Mutating a nanobody against a SinR family protein

The target is a bacterial SinR family protein, or possibly one domain of it: MAVYIISYDLNKQKNYPALYDAIKSAGTNWCHPMDSTWLVVSSATSSVIRDHIARAMDKDDSLLVCKVAKGDSAWRGLSQQVSDWLKANL

The starting nanobody, numbered sequentially along its chain, is: EVQLVESGGGLVQAGESLRLSCAASGSTSRIRLVGWYRQPPGKQREGVAAINSLGGTDYAESVKGRFAISKANAKNTVYLQMNSLRPEDTAVYYCKVWSDVGDYWGQGTQVTVSS

Here is the predicted structure of the unmutated complex.
């Protein structure tokens, strides 16, 4: 299991519930710390996660999926619930 | 924990309007998206409308032009304005909240549209 950071830009208003559900189902655990940024715990590779999420996006949308190295994370201005999630998973 | 209270359902005649409300309360993480779903009699629950934290909206094709989702940030409340109601809009309407660490459903409010 690895942690991935996921970030996107959407060019048009579109099916947000389908996108959110696709991101959540790309792994076994998730948090949504910022409007266009998620973290997902998954055994899949970055390319598999990208392809899974892209099915809920338009061809002109942008998507980035990167594996996160554990043990060196810092944040500010996030909710306590997100902070607890980050402490448990990063 | 987030607690959701839907209100504004009821019985109306075809062509009339209703406004549903979804009020969130309790100790909350940050809300990312609020959506309305409905379950017509004998059918599966289906998505109706959604609004994200930046005000971006999305609608099912069957309700575009008739329904409008909006939010009142000061009241922590999301509204669904339902105009030009039809008998096929009859359903239990549910509010769903996607937060930064979890999802929450309301208990539902009945909307019945008579011909």

All structures and effects here are computed predictions, and none is confirmed by experiment.

Q: What does L33R in the binder's CDR1 do?

A: The variant is expected to be a weaker binder. L33 rests against target Y16, P17 and Y20. Arginine loses Y16, and binder A50 loses target P17. A long, charged side chain probably suits this ring-lined patch less well than leucine.

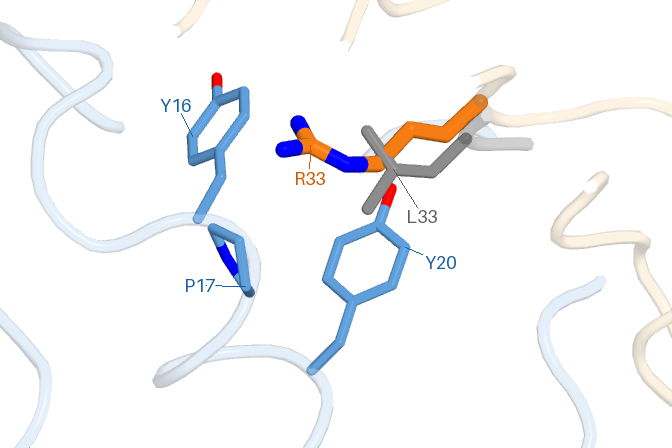
L33R beside target Y16, P17 and Y20, with the old side chain gray, the new one orange and target residues blue. The close-ups each come from a single predicted structure, whose polar contacts are dashed; the text goes by what most predictions agree on, which may be fewer bonds.

Q: How does T57P in CDR2 fare?

A: It is computed to be very unfavorable, with no reliable binding pose. T57 hydrogen-bonds to target Q13. Proline lacks the hydroxyl and constrains the backbone, either of which could matter.

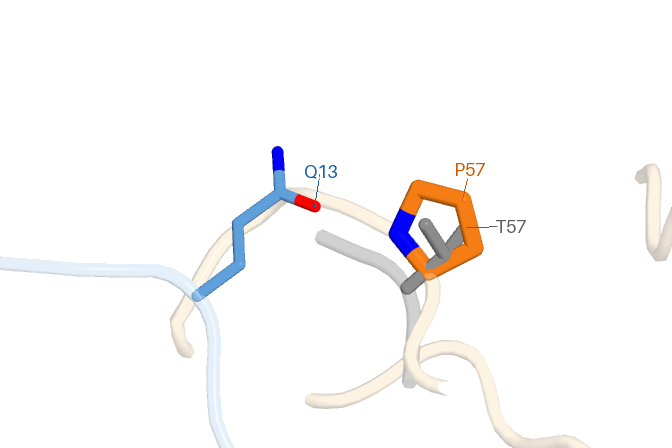
T57P laid onto the earlier design's pose, near target Q13.

Q: What about D100G in CDR3?

A: This mutation is predicted to be very harmful, leaving the complex uncertain. D100 makes a backbone-to-backbone hydrogen bond with target H32, hydrogen-bonds to S79 and touches V82. Glycine removes the side chain and may loosen the loop.

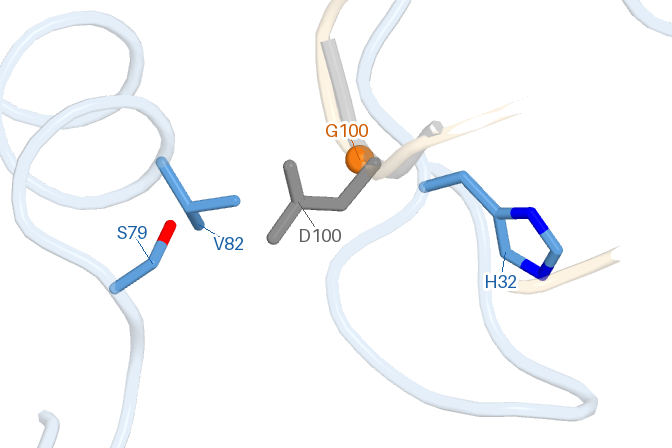
D100G with target H32, S79 and V82.

Q: What follows from G56L and D58E in CDR2?

A: A much weaker binder is expected, and no dependable pose emerges. G56 only grazes target Q13 and Y16, while D58 lies against K14 and N15. Both mutations add bulk, but their effects cannot be separated.

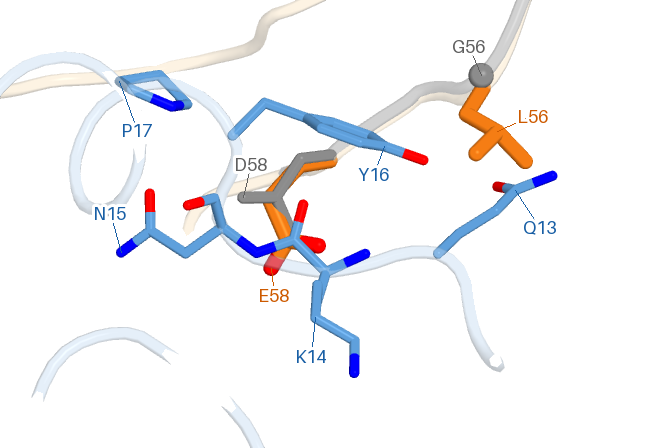
G56L and D58E laid onto the earlier design's pose, along target Q13 to P17.

Q: What if L33D is paired with W98Y in CDR3?

A: The pair is computed to be strongly unfavorable, with no trustworthy placement. L33 and W98 both contact target P17 and Y20. Burying aspartate's charge there could be costly, though the smaller ring at 98 may also contribute.

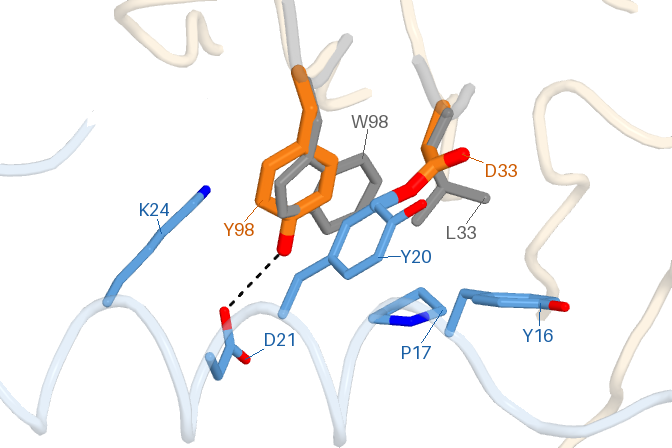
L33D and W98Y near target Y16, P17, Y20, D21 and K24.

Q: How do L33Y, D58T and G102Y work together?

A: They are predicted to be very harmful, and the pose is unresolved. They alter the leucine on target Y16, P17 and Y20, the aspartate beside K14 and N15, and a CDR3 glycine skimming W30. No single cause stands out.

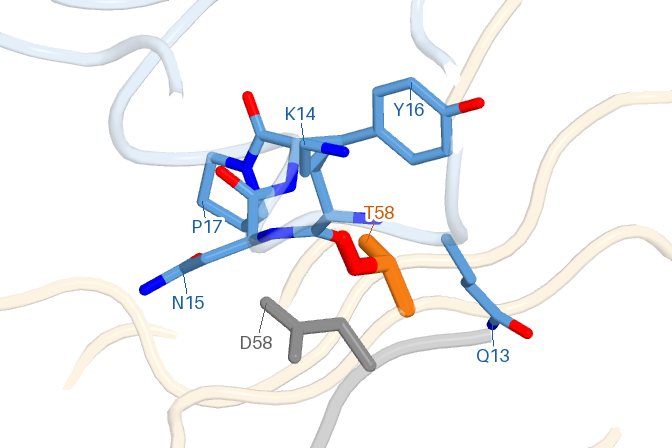
D58T near target K14, N15 and Y16.

Q: What happens with G56R and W98Y?

A: The combination is predicted to be harmless, with no clear gain, so the starting design remains the running best. R56 settles against target Y16, Y98 keeps tryptophan's contacts with P17 and Y20, and binder R32 loses target M34. Tyrosine thus seems tolerable at 98, at least alongside R56.

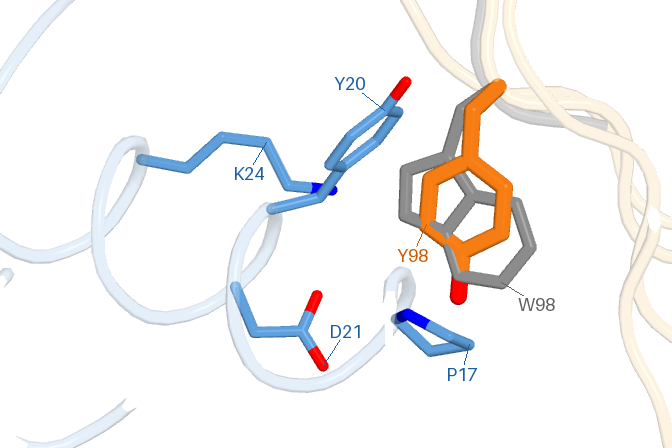
W98Y with target P17, Y20, D21 and K24.

Q: What is the effect of R30F in CDR1 with G102Y?

A: This variant is expected to be a weaker binder. F30 still touches target L78 and S79 but cannot supply arginine's hydrogen bond to the G77 backbone. Y102 reaches target Q81. The lost bond may matter, although neither mutation is tested alone.

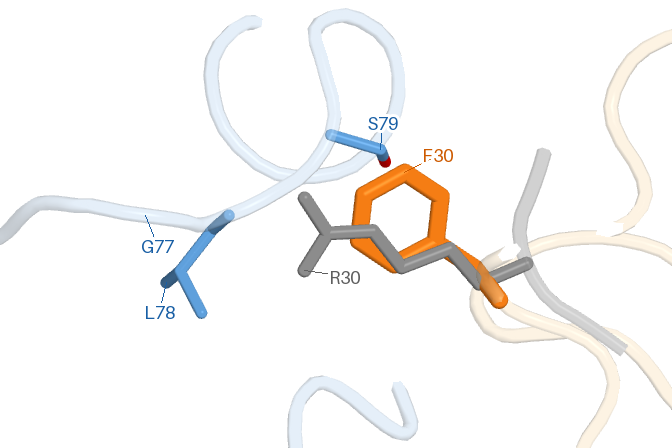
R30F with target G77, L78 and S79.

Q: What comes of S29L in CDR1 with N52F and S53N in CDR2?

A: The set is computed to be unfavorable. L29 gives up serine's faint touch on target Q81. F52 lies against target Y16 and D35, but N53 loses serine's hydrogen bond to D35, and binder D58 leaves target K14 and N15. The added ring apparently fails to offset these losses.

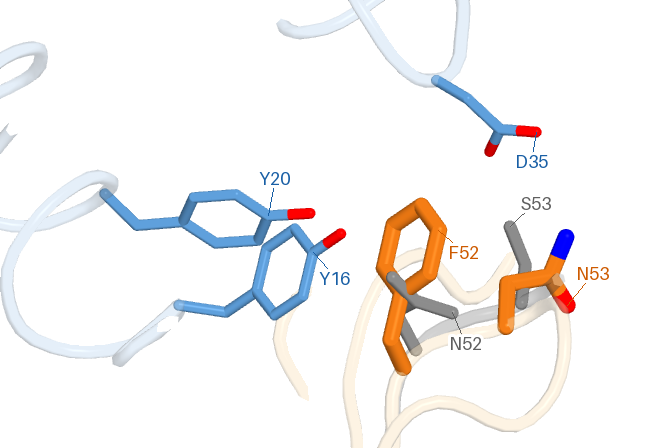
N52F and S53N with target Y16, Y20 and D35.

Q: How do R30S, L33I and D58L fare?

A: Together they are predicted to be very harmful, yielding no credible pose. They shorten the residue bonded to target G77, reshape the one on Y16, P17 and Y20, and remove the charge near K14. Any of these could be responsible.

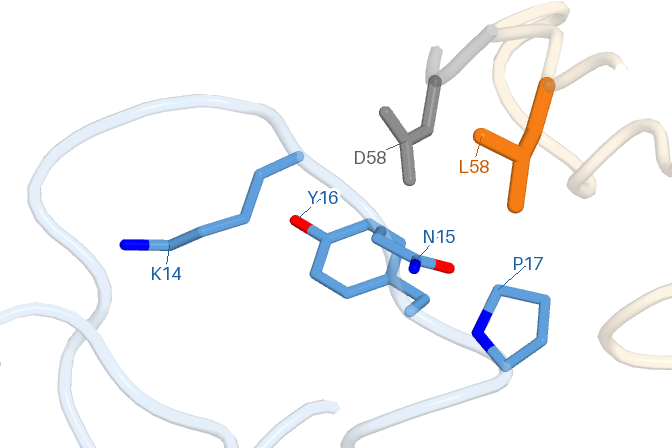
D58L with target K14, N15, Y16 and P17.

Q: What does D100N do?

A: It is expected to give a much weaker binder. Asparagine keeps the hydrogen bonds to target H32 and S79 and the contact with V82, so the contacts do not explain the drop. Since glycine also fares badly, aspartate's negative charge may be important.

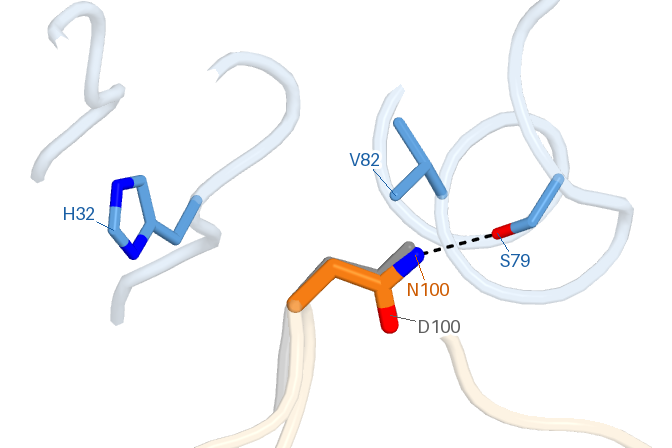
D100N with target H32, S79 and V82.

Q: What about G56D with V101M in CDR3?

A: The pair is predicted to be helpful, and this variant becomes the running best. D56 lies against target Y16 and hydrogen-bonds to it, where glycine hardly reached. M101 keeps valine's contacts with target Q81 and V82 and extends to C31 and W85, as a longer, flexible, nonpolar side chain can. Either mutation or both may supply the gain.

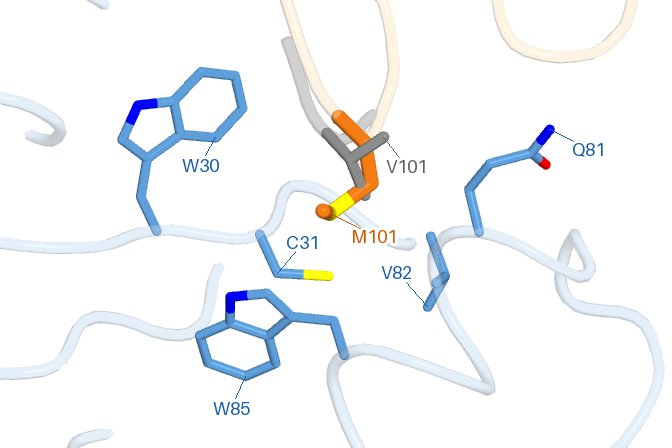
V101M with target W30, C31, Q81, V82 and W85.

Q: With D56 and M101 in place, what do R30P and L33F do?

A: They are computed to be strongly unfavorable. R30 touches target S79 and Q81 in the running best, and proline keeps only S79. F33 retains leucine's partners, but binder A50 loses target P17, D56 its bond to Y16, and D58 its contact with K14. The larger ring may displace CDR2, though proline's share is unknown.

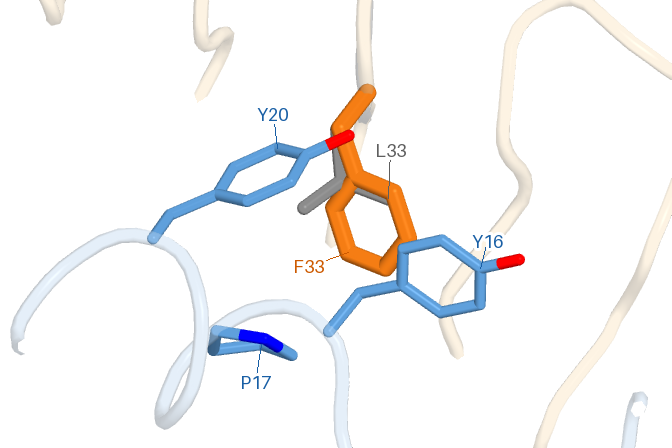
L33F with target Y16, P17 and Y20.

Q: What does N52E do to the running best?

A: A stronger binder is expected, and the mutation is carried forward. E52 trades asparagine's hydrogen bond to target Y16 for packing against it, and sits near the like-charged D35. Those changes look unpromising, but binder L54 now meets target D35, and D56 forms a salt bridge with target K14. The benefit probably comes from this resettling of CDR2.

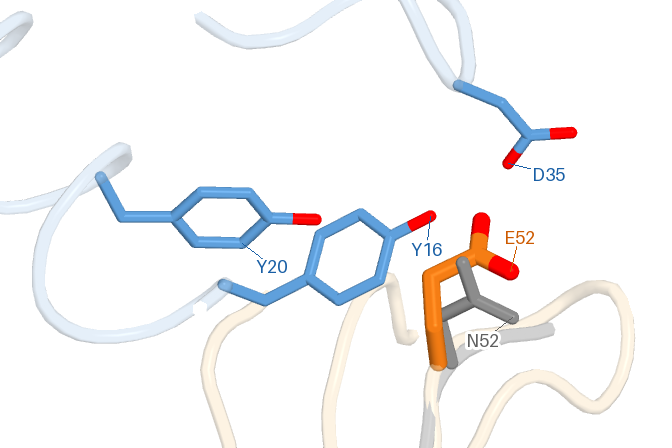
N52E with target Y16, Y20 and D35.

Q: What follows from T28I in CDR1 with G102A and D103I in CDR3?

A: The set is computed to be favorable and joins the running best. I28 has no consistent target contact, and A102, like glycine, only brushes target W30. I103 exchanges aspartate's salt bridge with target K24 for nonpolar contact with K24 and W30. Binder K96 gains a salt bridge with target D21, R32 reaches Y20, and W98 shifts from P17 toward K24, while binder S29 loses a hydrogen bond to target Q81. Better CDR3 packing is a plausible cause, but no mutation is isolated.

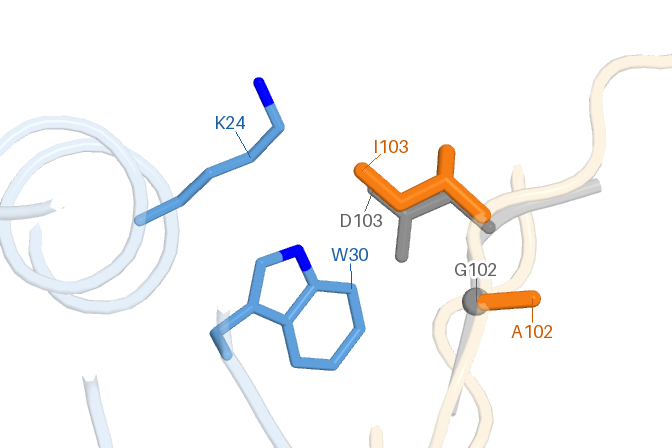
G102A and D103I with target K24 and W30.

Q: What does R32G in CDR1 do?

A: It is predicted to be harmful. R32 lies against target Y20, H32 and M34, hydrogen-bonds to the H32 and P33 backbone, and forms a salt bridge with D35. Glycine offers only a backbone hydrogen bond to Y20. Binder R30 moves in to cover H32, P33 and M34 but abandons G77, L78 and S79, suggesting that one arginine cannot serve both sites.

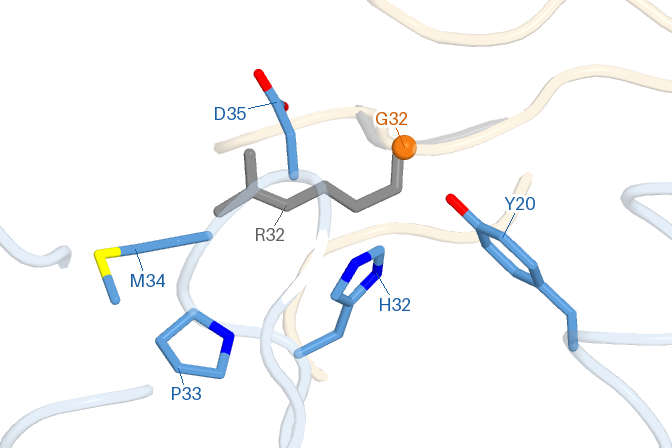
R32G with target Y20, H32, P33, M34 and D35.

The best design overall carries T28I, N52E, G56D, V101M, G102A and D103I. It has a confidently modelled interface and is expected to be a much stronger binder than the start. Its sequence is: EVQLVESGGGLVQAGESLRLSCAASGSISRIRLVGWYRQPPGKQREGVAAIESLGDTDYAESVKGRFAISKANAKNTVYLQMNSLRPEDTAVYYCKVWSDMAIYWGQGTQVTVSS

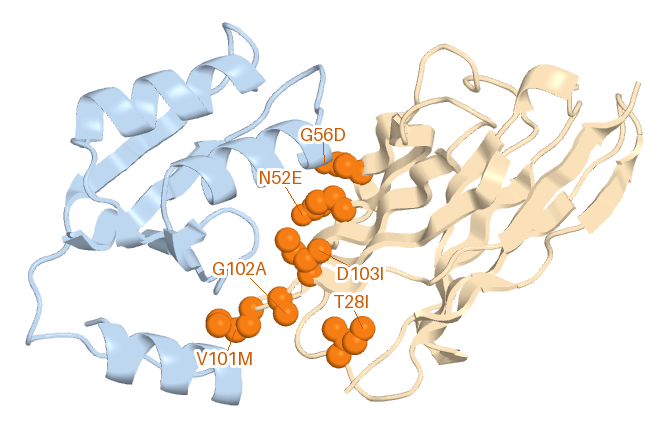
The final complex, with the target pale blue, the binder pale orange and the side chains that differ from the start as orange spheres.

The predictions favor arginine at binder 32 for target H32 to D35, and aspartate at 100 beside target H32 and S79. Every variant replacing R30 or L33 fares worse, supporting an arginine that reaches target G77 and a leucine on Y16, P17 and Y20. In CDR2, they favor glutamate at 52 and aspartate at 56 near target Y16 and K14, with serine at 53 bonded to D35. In CDR3, the preferred design places an aromatic ring at 98 on target Y20, lysine at 96 against D21, methionine at 101 toward C31 and W85, and isoleucine at 103 on K24 and W30, although these are not tested singly.

The predictions argue against arginine at binder 33, proline at 57, glycine at 32, and glycine or even asparagine at 100. Other replacements at 33, and any at 58, also warrant caution, though they appear only in combination.